Interviewer: The target is a hydroxypyruvate isomerase family protein from Gammaproteobacteria, possibly just one domain: MPKRLKSVELDEDTAWQTLVANIGWAAEKLADEGITLCLEAINARVDMPRFFLDTSGKVIALIEEIEADNLRLQYDIYHMQIMHGDLVRSMECLLPWIGYIQFTDNPGRHEPGTGEINFSNVFSAIDKMDYDGWVSAEYLPSGATAESLYWLPAQN

The starting binder is a nanobody: EVQLVESGGGLVQPGGSLRLSCTASGMIIGYLPMGWYRQAPGNQRELAATINKADRTKYADSVKGRFTISRDKNTVYLQMNSLKPEDTAVYYCHLLYIGLDDSLDDYWGQGTQVTVSS

A model of the two together, with the target as the first chain:
């Protein structure tokens, strides 16, 4: 078995400094083109075990350390439900950093209505937050794609 | 540990003005919306005003146009003009903090009394 305890501690500090340097460099290059770089936290409990950047809090800390004007948080409702929940309060608090919102249901990462998340309330709350960014579906259909679209609200 | 230090309350005549302040200390990461809640005797604590890091504000309908919230670094100010007897309450500074583990913690000041009476 590899000796992970000390190397993990050293790797985490090195990983953080590497992230700061690399993301800072990328943000600077993209800023020259007027492009916003969005950072996504991915759950480390189900989909990406041992993934370091696995909470919104860590993303915020990274953005604040880099201090680039074109860094934003990509908030993925599926991942954040797995890591913590409290979705509406979290998005309200994180709104100044959010540049992009993604959603799927949990469990299963399928379309809204297949899992535990009350998307009617979540979408209503997002509408009230004065959020002007993108909201995008990213799910694995539980059946044929056409059948998986039953959750879409009526557009008027 | 996050600590909130409030000041600026007191007794004032109807139509008068007060300025509350609240300074947050003890945290470097996760600084998020701050604001003021108020609680009159016999009532539940209710929002008066909030401001976030992007300077977006929210006000209770009962105070719009009379109260102004502003921020300077870790200090939040509530300018209260045209005060009415119904504004009499204990005003609590509030901060919502998100930690590295995504925990959301509410921090409250000890409260400052505002009394509007002739």
């Amino acid at each position: 078995m590899p000796k992970r305890l000390k190397s993990v501690e050293l790797d985490e500090d090195t990983a953080w400094q590497t992230l700061v340097a690399n993301i800072g460099w990328a943000a600077e290059k993209l800023a020259d083109e007027g492009i916003t770089l969005c950072l996504e936290a991915i759950n480390a409990r189900v989909d990406m075990p041992r993934f370091f950047l696995d909470t919104s809090g860590k993303v915020i800390a990274l953005i604040e350390e880099i201090e680039a004007d074109n860094l934003r948080l990509q908030y993925d409702i599926y991942h954040m439900q797995i890591m913590h929940g409290d979705l509406v309060r979290s998005m309200e608090c994180l709104l100044p950093w959010i540049g992009y919102i993604q959603f799927t249901d949990n469990p299963g990462r399928h379309e809204p209505g297949t899992g535990e998340i009350n998307f009617s309330n979540v979408f209503s709350a997002i509408d009230k937050m004065d959020y002007d960014g993108w909201v995008s579906a990213e799910y694995l259909p539980s059946g044929a794609t056409a059948e998986s679209l039953y959750w879409l609200p009526a557009q008027n | 540990e996050v600590q909130l230090v409030e000041s600026g309350g007191g007794l004032v005549q109807p139509g008068g003005s007060l300025r509350l302040s609240c300074t947050a200390s003890g945290m470097i990461i996760g600084y998020l919306p701050m604001g003021w809640y108020r609680q009159a005797p016999g009532n539940q604590r209710e929002l008066a005003a909030t401001i976030n890091k992007a300077d977006r504000t929210k006000y209770a309908d009962s105070v719009k146009g009379r109260f102004t919230i502003s921020r300077d670094k870790n200090t939040v100010y509530l300018q209260m003009n045209s005060l009415k007897p119904e504004d009499t309450a204990v005003y609590y500074c509030h901060l919502l903090y998100i930690g590295l583990d995504d925990s959301l913690d509410d921090y409250w000041g000890q409260g400052t009394q505002v009394t509007v009476s002739s």

Where do they meet?

Designer: At a mostly helical site. Numbering each chain sequentially, without an antibody scheme, CDR1 lies against target Ala61, Cys93 and Trp97, while CDR2 reaches target Glu64, Pro96 and Asp130. CDR3 covers target Thr55 to Lys58, His84, Arg89 and Leu94. Every structure and binding effect here is computed, not measured.

Interviewer: Binder Arg56 hydrogen-bonds to target Asp130's backbone, Asp101 grazes target Thr55 and His84, and Leu104 rests on target Arg89. Does R56K/D101T/L104P weaken or strengthen the association?

Designer: It is predicted to weaken it, so the start remains the running best. No reliable pose emerges to show which edit is responsible.

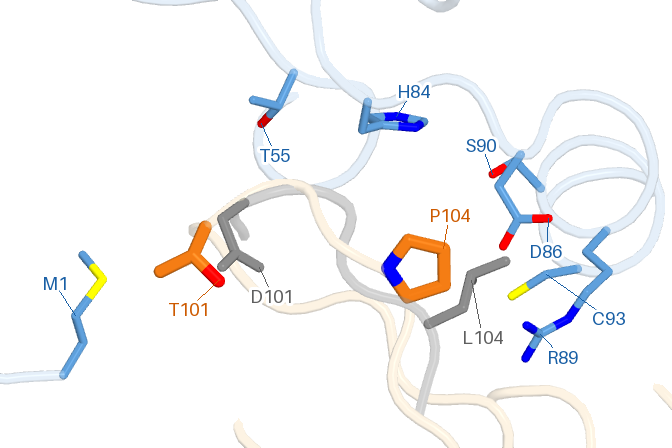
L104P and D101T near target Thr55, His84 and Arg89, with old side chains gray, new ones orange and target residues blue. Only one of the repeated predictions is pictured each time, with dashes for its possible hydrogen bonds; only those that persist from model to model count as bonds in the text.

Interviewer: In CDR1, Ile29 touches target Ala61, and Leu32 touches target Cys93 and Trp97. Is I29W/L32S likely to make the binder stickier?

Designer: Yes, far stickier in the prediction, and it becomes the running best. Trp29 spreads across target Ile60, Ala61 and Glu64, Ser32 meets target Pro96, and binder Ile98 gains target Cys93. The broad indole probably covers the helix better, though the smaller serine may contribute too.

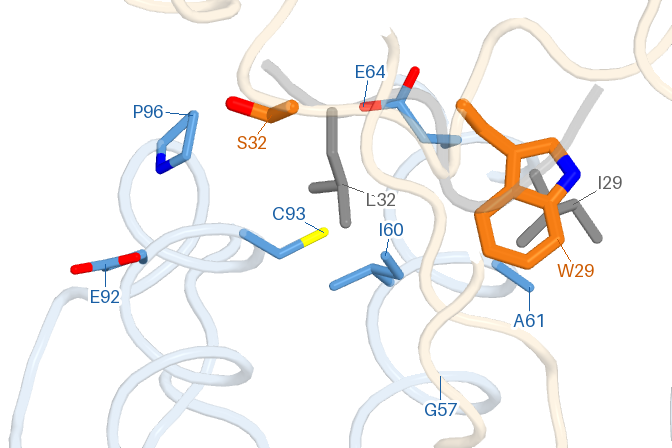
I29W and L32S near target Ile60, Ala61 and Pro96, with the old binder overlaid on the new pose.

Interviewer: Binder Ile28 has no lasting contact, and Tyr31 only brushes target Trp97. Any binding benefit from I28T/Y31I?

Designer: None. It's a large predicted liability. Ile31 settles against target Ile60 and Trp97, but binder Ser32 and Lys53 leave target Pro96, and Arg56 loses its bond to target Asp130. The local gain may come at its neighbours' expense.

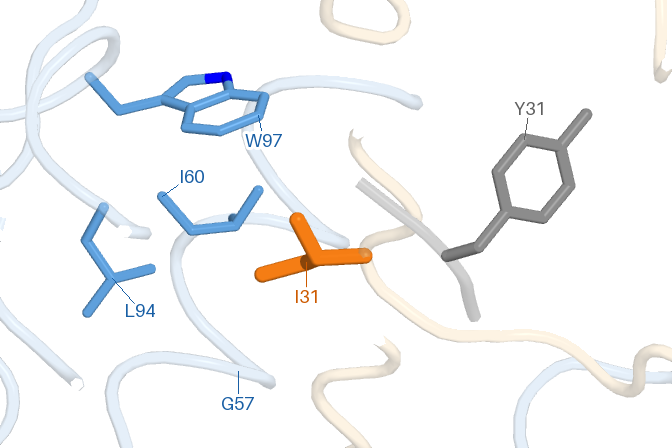
Y31I near target Ile60 and Trp97, with the old binder overlaid on the new pose.

Interviewer: In CDR3, Leu104 lies against target Asp86, Arg89 and Ser90, and Asp106 forms a salt bridge with that arginine. Does L104H/D106Y weaken or strengthen binding?

Designer: It greatly weakens predicted binding and leaves the pose uncertain. Removing the charge pair while making the leucine position more polar is a plausible cause.

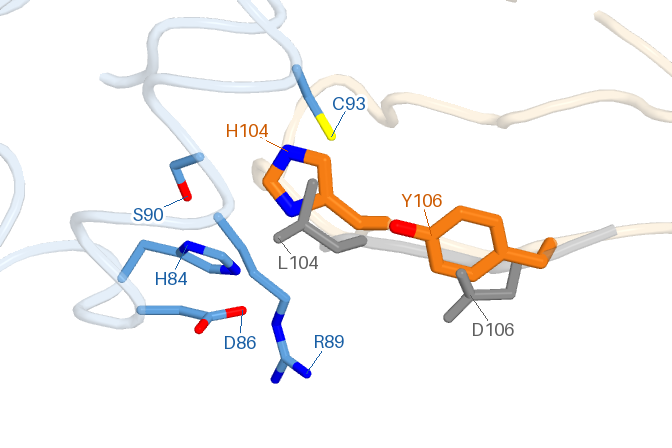
L104H and D106Y near target Asp86, Arg89 and Ser90.

Interviewer: S32Y/L104Y replaces that same leucine and the serine touching target Pro96. Is the binder likely to be stickier?

Designer: No, it is expected to be far less sticky. Tyr32 finds no stable partner, and Tyr104 meets target His84, Ser90 and Cys93. The binder shifts, taking its Lys53 and Ala54 off target Pro96. The rings may be too bulky for the earlier fit.

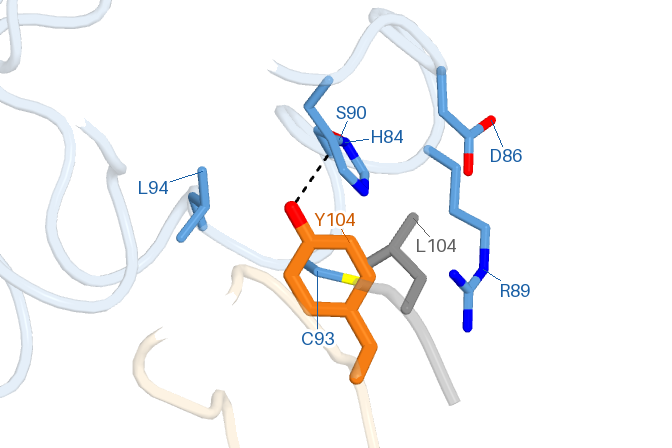
L104Y near target His84, Ser90 and Cys93.

Interviewer: Binder Lys53 pairs with target Glu64 and leans on Pro96 and Trp97. Binder Asp102 nestles against target Thr55, Ser56 and His84, hydrogen-bonding to the backbone of Ser56 and Gly57. Any benefit from K53Y/D102L/L104Q, which also replaces the leucine by target Arg89?

Designer: None. It's a predicted liability. The binder moves elsewhere, with Tyr53 near target Gln17, Leu102 near target Trp16 and Gln104 near target Leu10. The edits probably remove anchors for the original site.

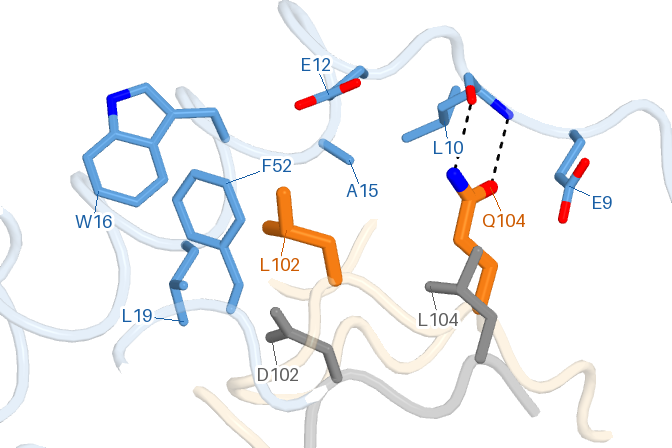
D102L and L104Q near target Leu10, Trp16 and Phe52, with the old binder overlaid on the new pose.

Interviewer: K53H/D102L changes the same partners of target Glu64 and Ser56 but keeps binder Leu104. Weaker or stronger association?

Designer: Much weaker, as modelled, with no dependable pose. Leucine's side chain cannot accept hydrogen bonds, and histidine is shorter than lysine and usually neutral, so either edit could be costly.

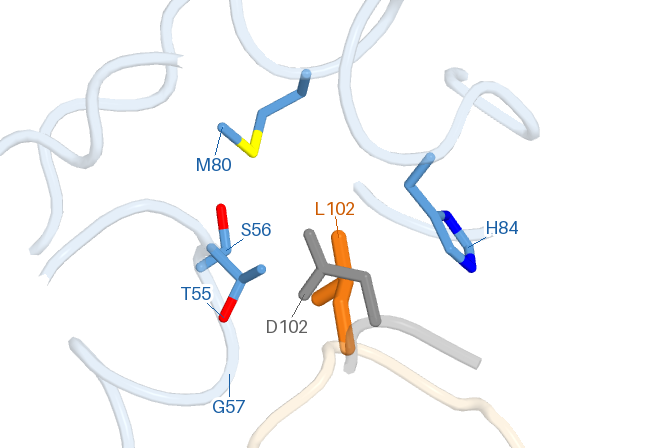
D102L near target Ser56, Gly57 and His84.

Interviewer: Binder Pro33 skims target Glu92 and Cys93, while Asp102 holds the target backbone. Is P33I/D102N likely to be stickier?

Designer: No, far less sticky by prediction, and its placement is unresolved. Aspartate's charge may suit the backbone amides at the start of the target helix, but losing proline could also matter.

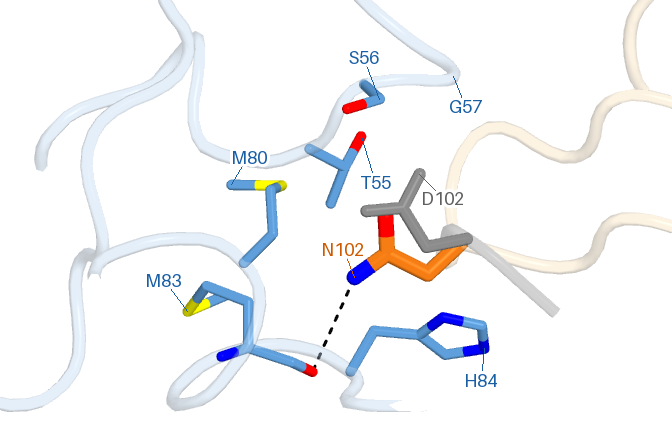
D102N near target Thr55, Ser56 and Gly57.

Interviewer: Binder Ser32, Asn52 and Lys53 all touch target Pro96, and the lysine also meets target Glu64 and Trp97. Any benefit from S32L/N52D/K53V?

Designer: None. It's a computed liability. Leu32 only grazes target Cys93, Asp52 has no steady partner, and Val53 keeps just target Pro96. Losing lysine's charge and reach probably contributes.

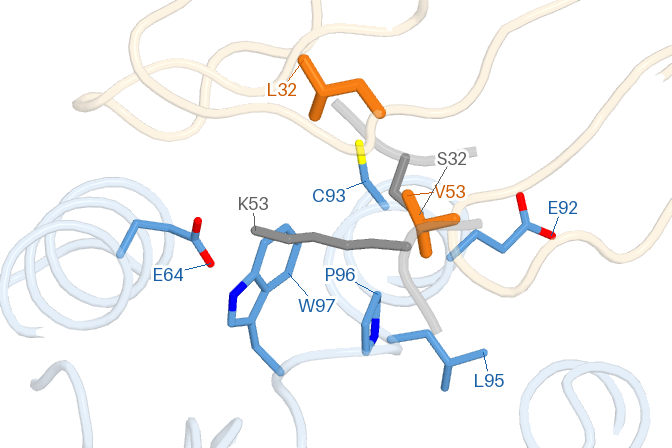
K53V and S32L near target Glu64, Cys93 and Pro96.

Interviewer: Binder Pro33 lightly touches target Glu92 and Cys93, and binder Tyr97 brushes that cysteine. Does P33E/Y97K weaken or strengthen the association?

Designer: It strengthens it in the prediction, giving a new running best. Glu33 has no lasting contact, and Lys97 only skims target Cys93. Elsewhere, binder Trp29 gains target Gly57, Gly30's backbone bonds to target Glu64, and Ser32 bonds to target Cys93's backbone, although some packing on target Pro96 and Cys93 goes. The benefit seems indirect, perhaps from CDR1 resettling.

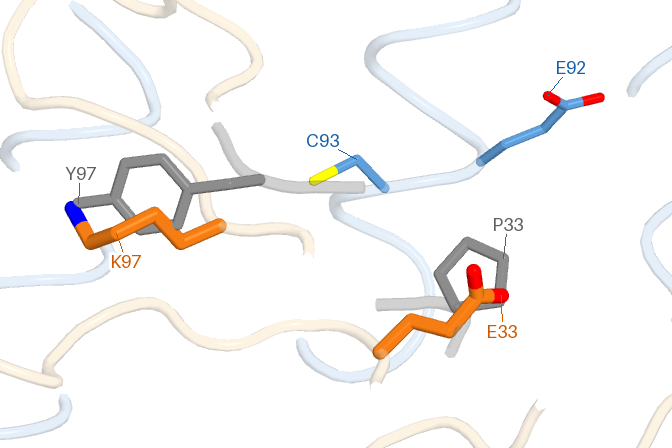
Y97K and P33E near target Glu92 and Cys93.

Interviewer: Binder Ile28 grazes target Glu64, Gly30 bonds to it, and Arg56 now engages target Met129 and Asp130. Is I28L/G30Y/R56S likely to be stickier?

Designer: No, it is predicted to be less sticky. Leu28 has no steady contact, Tyr30 lies on target Ile60 and Glu64, and Ser56 hydrogen-bonds to target Asp130. Binder Trp29 loses target Gly57 and Ile60, suggesting that the tyrosine crowds it.

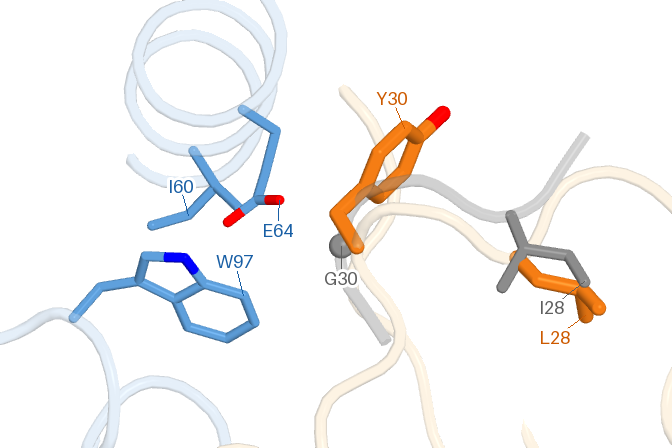
G30Y and I28L near target Ile60, Glu64 and Trp97.

Interviewer: Binder Leu100 rests on target Lys58 and bonds through its backbone to target Thr55. Any benefit from G30L/L100S, which also replaces the glycine bonded to target Glu64?

Designer: None. It's a major liability in the model, despite some contacts gained elsewhere. Ser100 keeps the backbone bond but loses the packing. Leu30 meets target Ile60 and Ala61 without glycine's bond, and Trp29 again loses target Gly57 and Ile60. Bulky side chains at binder position 30 appear to compete with the tryptophan.

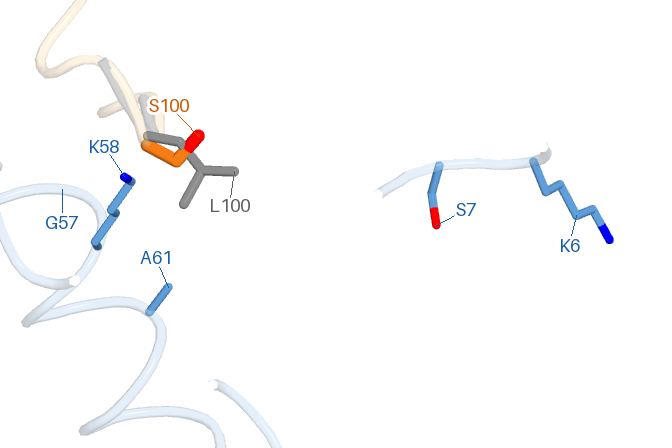
L100S near target Gly57, Lys58 and Ala61.

Interviewer: Binder Ile28, Tyr31 and Gly99 only brush target Glu64, Trp97 and Gly57, respectively. Does I28T/Y31F/G99A weaken or strengthen binding?

Designer: It strengthens predicted binding and becomes the running best. Thr28 has no stable contact, while Phe31 and Ala99 keep the same light touches. A few interactions disappear, including binder Arg56's salt bridge to target Asp130, so the contacts don't explain the gain.

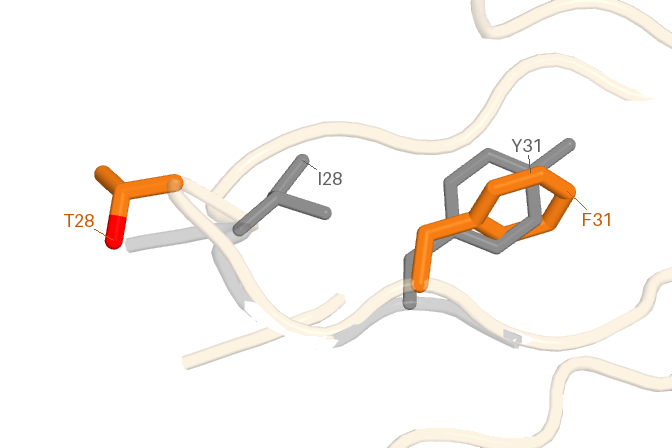
Y31F and I28T, with no target residue close enough to be drawn.

Interviewer: Binder Ile98 sits against target Ile60 and Leu94, while Gly30 still bonds to target Glu64, and Asp102 to target Ser56 and Gly57. Is G30R/I98Y/D102N likely to be stickier?

Designer: No, it is expected to be much less sticky. Arg30 merely grazes target Glu64 and Trp97, Tyr98 spreads across both target helices, and Asn102 retains the hydrogen bonds. Binder Trp29 loses target Ile60. Crowding, the lost glycine bond or the missing negative charge could outweigh tyrosine's wider contact.

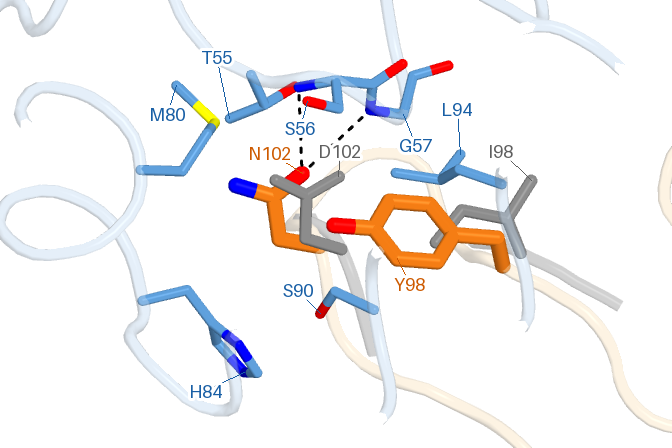
D102N and I98Y near target Ser56, Gly57, His84 and Leu94.

Interviewer: Binder Trp29 covers target Gly57, Ile60 and Ala61, and Ser32 bonds to target Cys93 and touches Trp97. Any benefit from W29L/S32L?

Designer: None. It's a large predicted liability. Leu29 reaches target Ala61 and Glu64, and Leu32 keeps only target Trp97. Both reduced helix coverage and the lost hydrogen bond may matter, but their effects aren't separated.

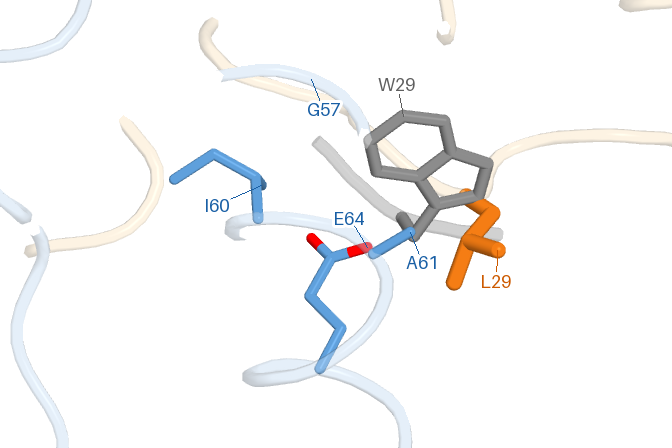
W29L near target Gly57, Ile60, Ala61 and Glu64.

Interviewer: Binder Asn52 skims target Pro96, Asp101 skims target Thr55 and His84, and Asp106 pairs with target Arg89. Does N52I/D101T/D106G weaken or strengthen the association?

Designer: It sharply weakens it, as computed. Ile52 lies against target Pro96 and Trp97, Thr101 stays peripheral, and Gly106 loses the salt bridge. Binder Trp29 and Ile98 also leave target Ile60. The charge pair may help seat the binder, though no variant changes it alone.

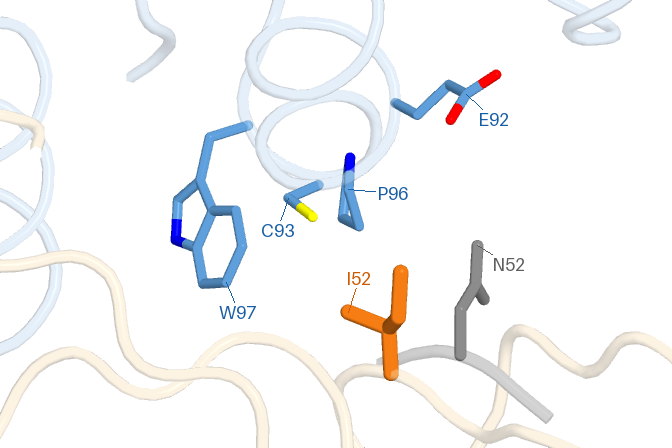
N52I near target Pro96 and Trp97.

Interviewer: Which design is best overall?

Designer: The one combining I29W/L32S, P33E/Y97K and I28T/Y31F/G99A. It is predicted to bind far better than the start, with a confidently modelled interface: EVQLVESGGGLVQPGGSLRLSCTASGMTWGFSEMGWYRQAPGNQRELAATINKADRTKYADSVKGRFTISRDKNTVYLQMNSLKPEDTAVYYCHLLKIALDDSLDDYWGQGTQVTVSS

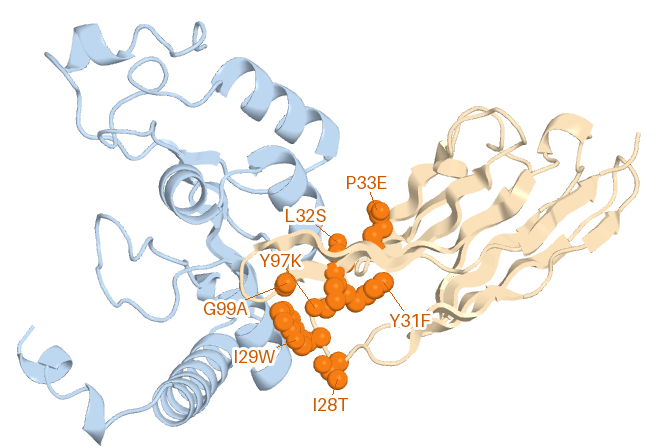
The final complex, with the target pale blue, the binder pale orange and side chains that differ from the start as orange spheres.

Interviewer: What does this target want from a binder?

Designer: In CDR1, the predictions favor a broad aromatic at 29 over target Gly57, Ile60 and Ala61, glycine at 30, and a small polar residue at 32 near target Cys93. In CDR2, they favor long, positive side chains, with Lys53 at target Glu64 and Arg56 at target Asp130.

In CDR3, they favor aliphatic packing from Leu96, Ile98, Leu100 and Leu104, with Asp102 facing the backbone of target Ser56 and Gly57, and Asp106 paired with target Arg89.

They argue against bulk at binder positions 30 and 32, rings at 98 and 104, and removing the charges at 53, 102 and 106. Because the edits come in groups, each preference is an inference, but new contacts repeatedly fail to pay when established ones are lost.